The starting design is a 79-residue minibinder that lays helices 1 and 4 against its target, a histidine kinase/HSP90-like ATPase domain-containing protein from Bacillota.

Target: MNREKFNFIVPAKAENLSMVRLTTSAIASKSNFSIEKIEDLKLCISEICNIIIKSESSEVFNIEYFLESEEIEVSIVGLEKPKQELEDIEMSKMILKALIEDVTFSKDHIKIRLIV

Starting design: NRRIRDIVIRLLRRAIRLLEKSGADEAAKPIIEILKEAEKSDDLSVLLDPLEEFAKEFPNDERIQRYLEAILAMVKRSQ

Predicted starting complex, target first:
């Protein structure tokens, strides 16, 4: 089984979004994804990070990447009950569904799967 | 802002590609004009009326409808 796991944790602040996007790009580039799909993944993860910041559901971006030859799975984990409920959260979920079809929203994590 | 505009542009391009793949190139022309306006304007609110007019024409395509709903929500929230 040729599966690689990467863990990435940084403070949940807007100033760290560029680092999250760069890390995501670097990991996804190890497989045969198109530039368009990598950009979709980066945007999707950025919107999840924006949800976390606005809802104050975590002090960190805690991101797990699982990379295979034809698939990447990204889980943003360690989410707690939102401390603030904002209308922008529902817009962000709508954006995620428009960008990547295989997105799962769970109580303590959000999971994205992208296939080549 | 720049992030929202980039997402709007990406979703508009997807809608155009879907229409072209289905052989509905003529129906894609209004979206192409909306894309041009999005690329040159910092005020996304100018897209609201054209987008709502287009939505009347293609209410039953689930993927296009999903894109239009996301775009409209982003444009309204950018105010």
């Amino acid at each position: 089984m040729n599966r690689e796991k990467f863990n990435f944790i940084v403070p949940a602040k807007a100033e760290n979004l560029s680092m999250v996007r760069l890390t995501t790009s670097a990991i996804a580039s190890k497989s045969n994804f198109s530039i368009e799909k990598i950009e979709d993944l980066k945007l999707c993860i950025s919107e999840i990070c924006n949800i976390i910041i606005k809802s104050e559901s975590s002090e960190v971006f805690n991101i797990e990447y699982f990379l295979e030859s034809e698939e990447i799975e990204v889980s943003i984990v360690g989410l707690e009950k939102p401390k603030q409920e904002l209308e922008d959260i529902e817009m962000s979920k709508m954006i995620l569904k428009a960008l990547i079809e295989d997105v799962t929203f769970s109580k303590d994590h959000i999971k994205i799967r992208l296939i080549v | 802002n720049r992030r929202i505009r980039d997402i709007v542009i990406r979703l508009l391009r997807r809608a155009i590609r879907l229409l072209e793949k289905s052989g509905a190139d003529e129906a894609a022309k209004p979206i192409i004009e909306i894309l041009k306006e999005a690329e040159k304007s910092d005020d996304l609110s100018v897209l609201l009326d054209p987008l709502e007019e287009f939505a009347k024409e293609f209410p039953n395509d689930e993927r296009i409808q999903r894109y239009l709903e996301a775009i409209l929500a982003m444009v309204k929230r950018s105010q």

On binder helix 1, Arg3 forms a salt bridge with target Glu47, while Arg10 and Arg14 pair with target Asp40. Binder Ile7 rests on target Leu43 and Ile95, and Leu11 on target Ala98. From helix 4, Ala73, Met74 and Arg77 cover target Met91 and Ile95. All structures and binding effects described here are computed, not measured.

## Trial 1: position 14

Binder Arg14 pairs with target Asp40, hydrogen-bonds to the backbone of Ala98 and Leu99, and leans on Leu99. What does p.Arg14Lys do?

Predicted affinity rises, and this variant becomes the parent sequence, the best design so far. Lysine keeps the target contacts except the Ala98 bond. Binder Arg10, Leu11 and Glu69 gain packing on target Glu36, Leu99 and Met94, respectively, so the slimmer cation may let its neighbours settle closer.

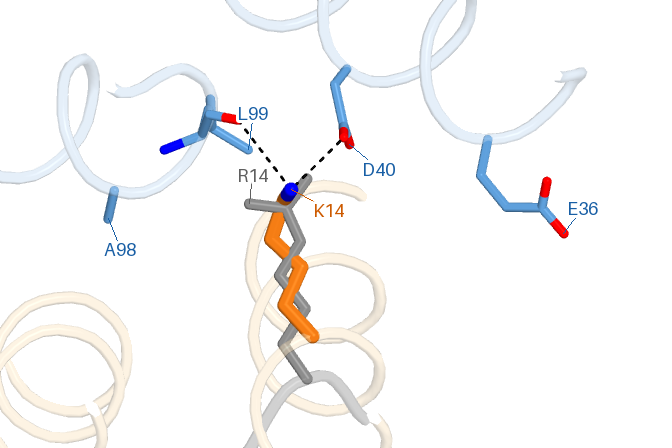
Close-up of p.Arg14Lys near target Glu36, Asp40, Ala98 and Leu99, with the old side chain gray, the new one orange and target residues blue. In every panel, a dashed line is a polar contact in that particular model; some don't hold up in repeat predictions, and the text doesn't count them.

## Trial 2: position 11

Binder Leu11, on helix 1, sits against target Ala98 and Leu99. How does p.Leu11Trp fare?

It is far inferior by the score. No reliable bound arrangement emerges, so there are no new contacts to read. The large indole ring plausibly cannot fit where leucine does.

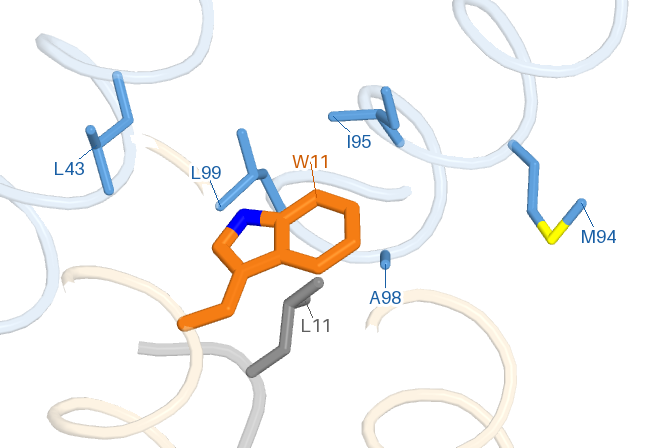
p.Leu11Trp with target Ile95, Ala98 and Leu99.

## Trial 3: position 11

What if the same leucine on target Ala98 and Leu99 is replaced through p.Leu11Met?

Predicted affinity falls sharply. Methionine still touches target Ala98 but loses Leu99. Since it is hydrophobic and similar in size, the site probably depends on leucine's branched shape.

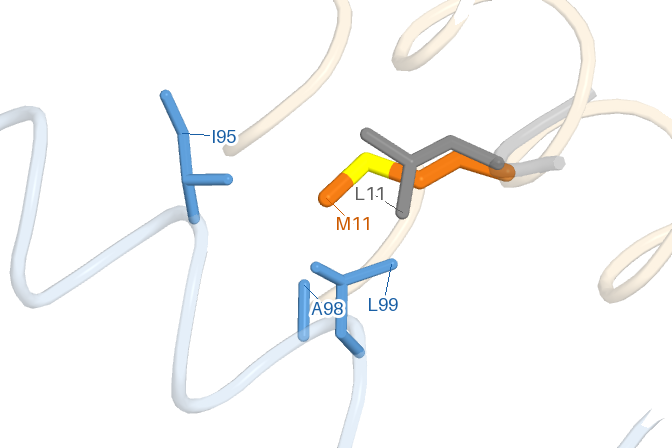
p.Leu11Met beside target Ile95, Ala98 and Leu99.

## Trial 4: position 10

Binder Arg10 pairs with target Asp40, hydrogen-bonds to the Glu36 backbone and lies against Glu36 and Leu43. What follows from p.Arg10Glu?

The mutation is expected to hurt badly. Glutamate still rests on target Leu43, but it puts a negative charge beside Asp40. Attraction has likely turned into repulsion.

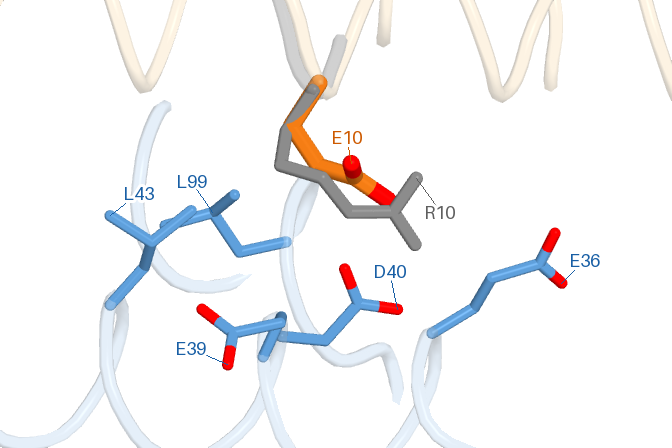
p.Arg10Glu among target Glu36, Glu39, Asp40 and Leu43.

## Trial 5: position 10

How does p.Arg10Leu compare with that arginine and its hold on target Glu36, Asp40 and Leu43?

Leucine is inferior by the score. It only grazes target Asp40, Leu43 and Leu99, and binder Leu11 and Lys14 lose their packing on Leu99. A neutral residue costs less than an acidic one, which suggests that the positive charge matters and that hydrophobic bulk cannot replace it.

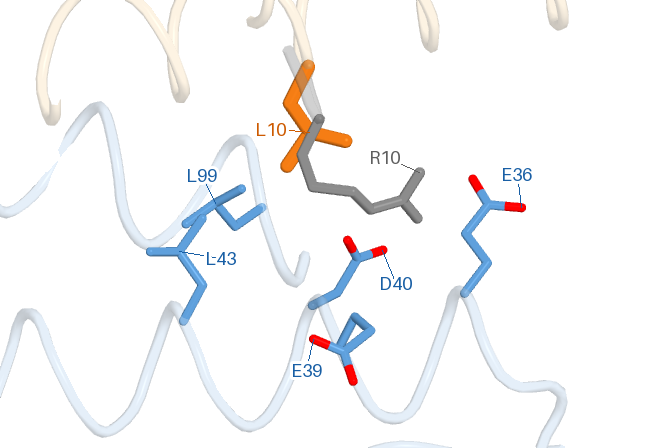
p.Arg10Leu with target Glu36, Asp40, Leu43 and Leu99.

## Trial 6: positions 11 and 73

Binder Leu11 touches target Ala98 and Leu99, and Ala73 on helix 4 touches target Met91. What happens when p.Leu11Met joins p.Ala73Val?

Predicted affinity falls steeply, and the binder has no dependable placement. The methionine is already very costly alone, so this says little about valine beyond its failure to compensate.

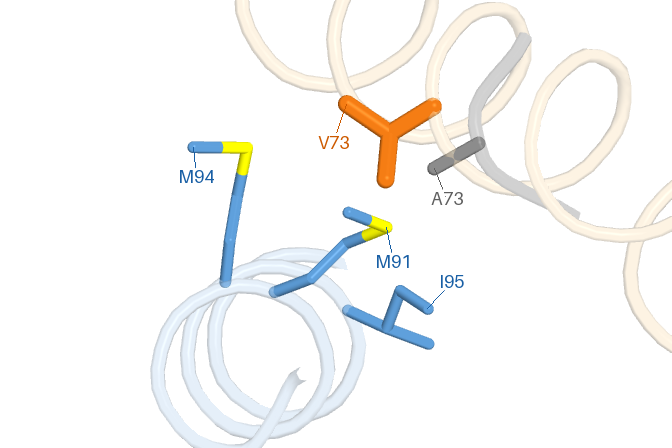
p.Ala73Val near target Met91, Met94 and Ile95.

## Trial 7: position 7

In the parent sequence, Ile7 on helix 1 only brushes target Leu43, Glu47 and Ile95. What is the effect of p.Ile7Ala?

It is expected to hurt. Alanine retains just a faint contact with target Leu43, and binder Arg10, Glu69 and Ala70 lose packing on target Glu36, Met94 and Ile95, respectively. Isoleucine may fill space that keeps both helices seated.

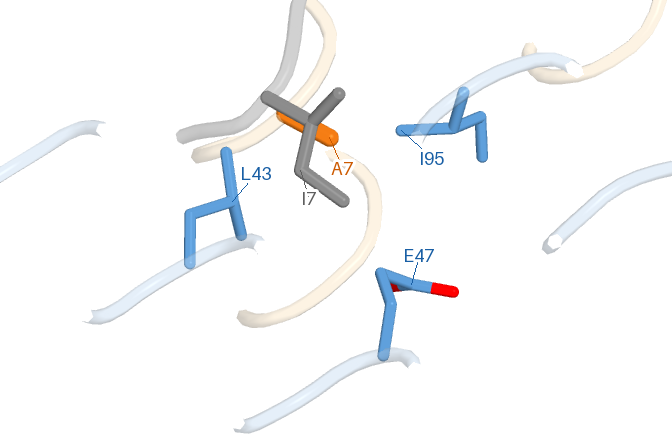
p.Ile7Ala facing target Leu43, Glu47 and Ile95.

## Trial 8: position 74

Binder Met74, on helix 4, rests on target Ile95. Does p.Met74Leu make a difference?

Predicted affinity is essentially unchanged, and methionine stays. Leucine makes the same contact, so either hydrophobic shape apparently serves.

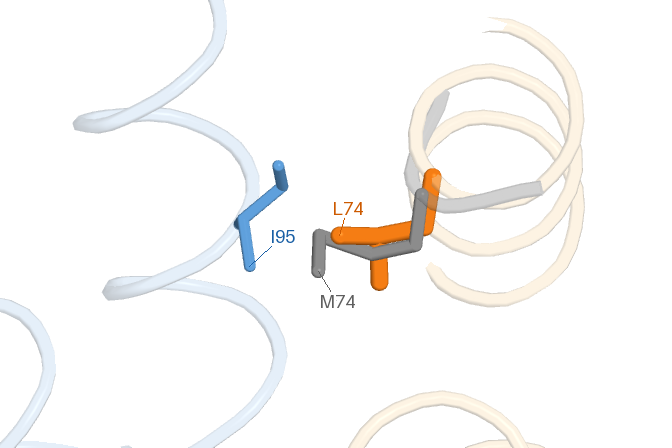
p.Met74Leu against target Ile95.

## Trial 9: positions 3 and 11

Binder Arg3 pairs with target Glu47 and touches Asn50, while Leu11 covers target Ala98 and Leu99. How do p.Arg3Tyr and p.Leu11Gln perform together?

The pair is far inferior by the score, with no trustworthy model of the complex. Losing a salt bridge and putting a polar amide on a hydrophobic patch could each contribute, but this trial cannot separate them.

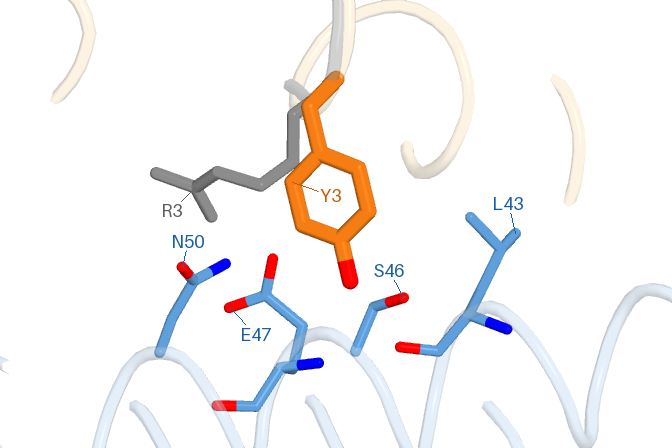
p.Arg3Tyr near target Leu43, Ser46, Glu47 and Asn50, with the variant laid onto the earlier design's pose.

## Trial 10: positions 10 and 66

Binder Arg10 engages target Glu36, Asp40 and Leu43, and Arg66 on helix 4 pairs with target Glu101. What comes of p.Arg10Leu with p.Arg66Tyr?

Predicted affinity falls a long way, and no convincing docked position is found. The leucine is unfavorable alone, and removing another salt bridge may compound that. Tyrosine's own merit remains unclear.

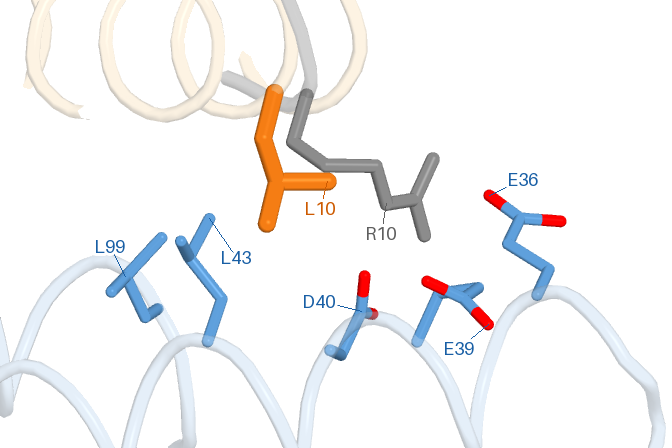
p.Arg10Leu near target Glu36, Asp40 and Leu43.

## Trial 11: positions 66 and 70

On binder helix 4, Arg66 pairs with target Glu101 and Ala70 touches target Ile95. What do p.Arg66Phe and p.Ala70Val do together?

Predicted affinity rises substantially, and both enter the parent sequence. Phe66 gives up the salt bridge but lies across target Met94, Lys97 and Ala98, while Val70 reaches target Met91, Met94, Ile95 and Ala98. Fuller burial of this largely hydrophobic helix face is the likely reason, though neither mutation can be credited alone.

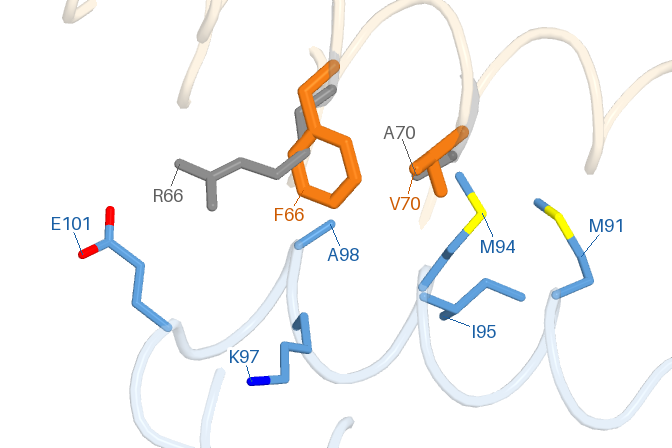
p.Arg66Phe and p.Ala70Val along target Met91, Met94, Ile95, Lys97, Ala98 and Glu101.

## Trial 12: position 6

Binder Asp6, on helix 1, scarcely reaches target Leu43. How does p.Asp6Tyr compare?

The two are about level by the score, so aspartate remains. Tyrosine hydrogen-bonds to target Glu39 and rests on Leu43, but binder Ile7 and Arg77 lose contact with target Leu99 and Asp88, respectively. The gains and losses may cancel.

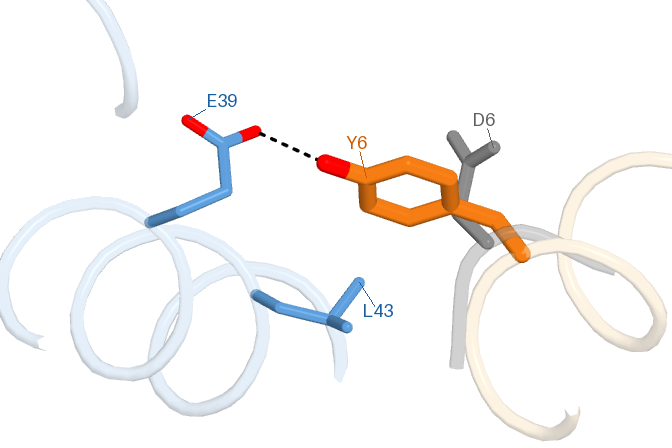
p.Asp6Tyr beside target Glu39 and Leu43.

## Trial 13: position 67

Binder Tyr67, on helix 4, leans on target Ala98. What does p.Tyr67Val bring?

Valine is superior by the score and joins the parent sequence. It keeps the contact with target Ala98, and the differences lie elsewhere. Binder Arg10 and Arg13 gain salt bridges to target Glu36, while Lys14 loses its bridge to target Asp40 and Ile7 leaves target Ile95 and Leu99. The smaller residue may let helix 1 reseat, but its own contacts do not explain the gain.

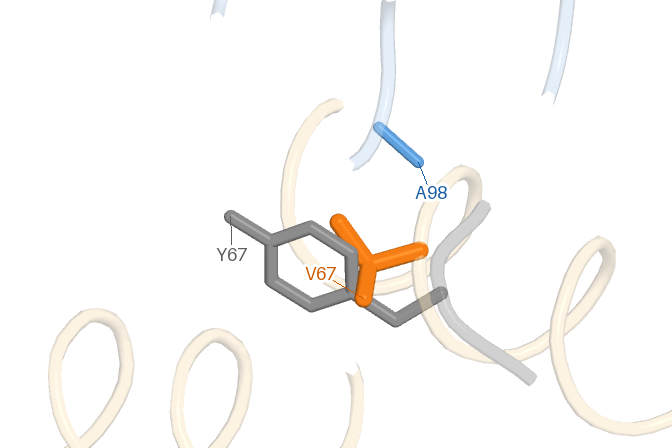
p.Tyr67Val against target Ala98.

## Trial 14: position 3

Binder Arg3 lies against target Glu47 and pairs with it, close to the like charge of target Lys54. What does p.Arg3Tyr do alone?

Predicted affinity falls. Tyrosine hydrogen-bonds to target Glu47 and touches Leu43, but the salt bridge is gone, as are those from binder Arg10 and Arg13 to target Glu36. The charge pairing seems worth more than relief from the nearby lysine.

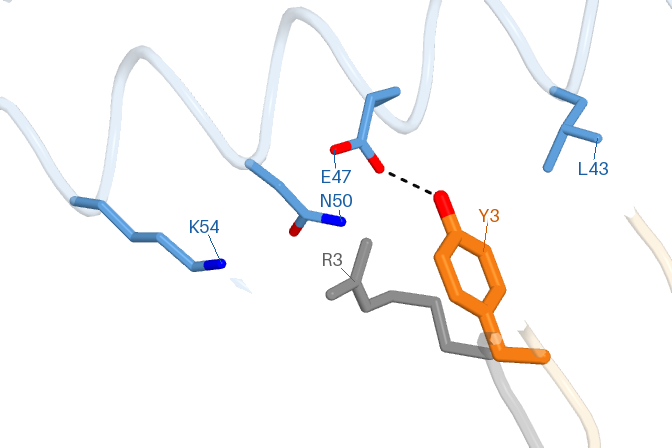
p.Arg3Tyr among target Leu43, Glu47, Asn50 and Lys54.

## Trial 15: positions 3 and 11

With binder Arg3 paired to target Glu47 and Leu11 on target Ala98 and Leu99, what results from p.Arg3Tyr plus p.Leu11Phe?

The combination is expected to hurt greatly. The binder shifts, with Tyr3 hydrogen-bonding to target Glu47 and Asn50 and Phe11 touching target Ile95, Ala98 and Leu99. Binder Arg10 and Arg13 lose polar links to target Glu36. The loss exceeds that of tyrosine alone, again suggesting that position 11 needs leucine's shape.

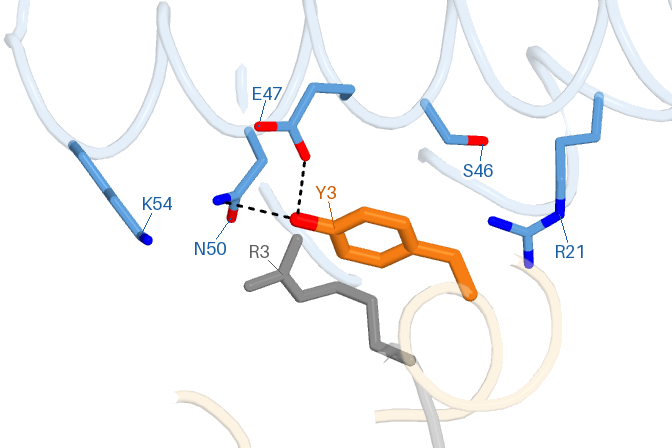
p.Arg3Tyr with target Ser46, Glu47, Asn50 and Lys54.

## Trial 16: position 73

Binder Ala73 sits against target Met91. Does p.Ala73Ser matter?

Predicted affinity holds steady, and alanine is kept. Serine makes the same contact, so a small polar group appears to be tolerated.

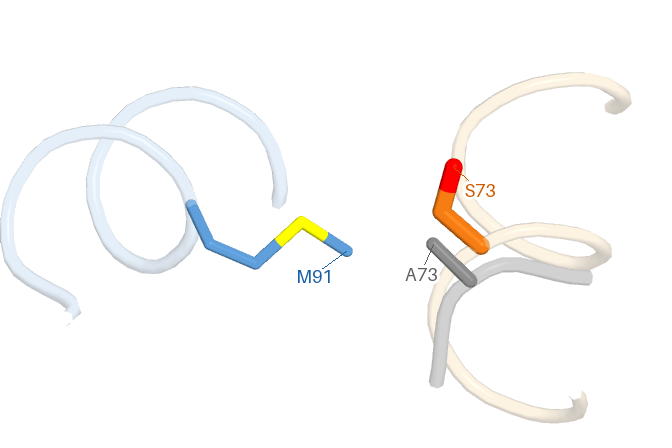
p.Ala73Ser next to target Met91.

## Trial 17: position 77

Binder Arg77, near the end of helix 4, rests on target Met91. What is the effect of p.Arg77Leu?

It is expected neither to help nor to hurt, and arginine stays. Leucine makes no lasting contact with the target, which suggests that this position contributes little.

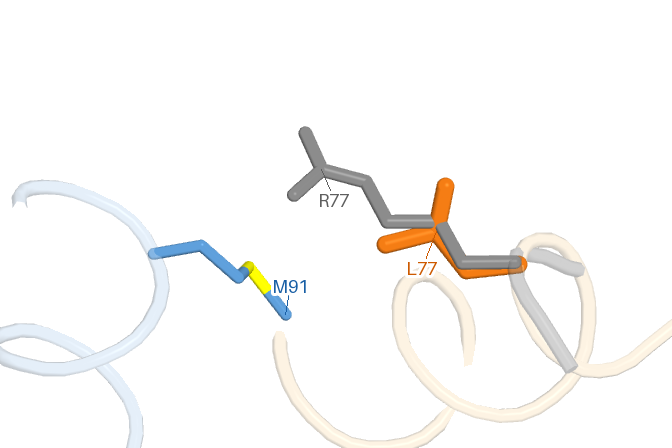
p.Arg77Leu near target Met91.

## Trial 18: position 66

Binder Phe66 covers target Met94, Lys97 and Ala98. How does p.Phe66Tyr fare?

The two are comparable by the score, so phenylalanine is retained. Tyrosine keeps the packing and adds a hydrogen bond to the target Met94 backbone, perhaps only repaying the cost of stripping water from its hydroxyl. Its acceptance here suggests that the ring itself was not the problem in trial 10.

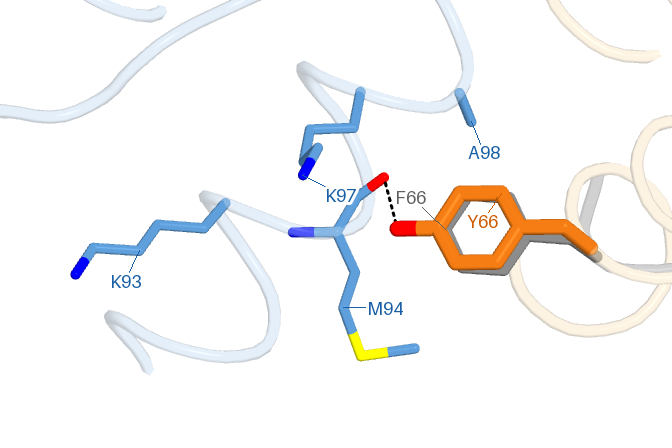
p.Phe66Tyr with target Lys93, Met94, Lys97 and Ala98.

## The final design

The best design overall comes from trial 13 and carries p.Arg14Lys, p.Arg66Phe, p.Tyr67Val and p.Ala70Val. It is far superior to the start by the score, and its interface is predicted with confidence.

Final design: NRRIRDIVIRLLRKAIRLLEKSGADEAAKPIIEILKEAEKSDDLSVLLDPLEEFAKEFPNDERIQFVLEVILAMVKRSQ

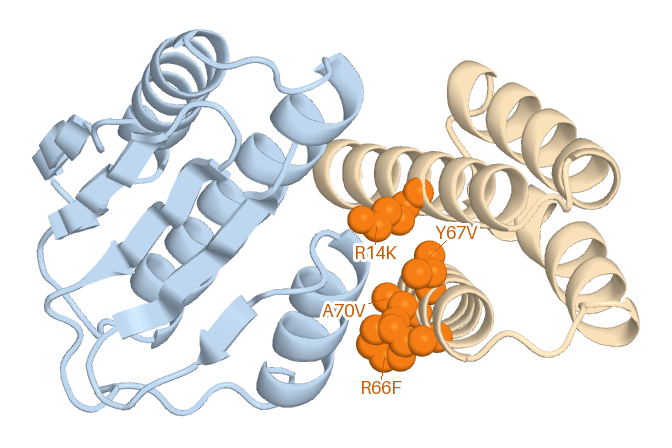
The whole final complex, with the target pale blue, the binder pale orange and side chains that differ from the start as orange spheres.

## What the target wants

The predictions favor positive side chains on helix 1, facing the target's acidic residues. Binder Arg3 pairs with target Glu47, and Arg10 with target Glu36 and Asp40, supported by Arg13 and Arg17. Lysine is preferred over arginine at position 14 and, like binder Arg63, ends up paired with target Glu101.

They also favor closely fitted hydrophobic residues over the target's Met91 to Leu99 stretch: leucine at binder position 11, phenylalanine or tyrosine at 66 together with valine at 70, and valine over tyrosine at 67. Binder Ile7 supplies useful bulk by target Leu43. Positions 6, 73, 74 and 77 each accept an alternative without predicted gain.

The changes to avoid, according to the predictions, are replacing Leu11, even with methionine, removing the positive charge at 3 or 10, shrinking Ile7 to alanine, and placing an acid opposite target Asp40.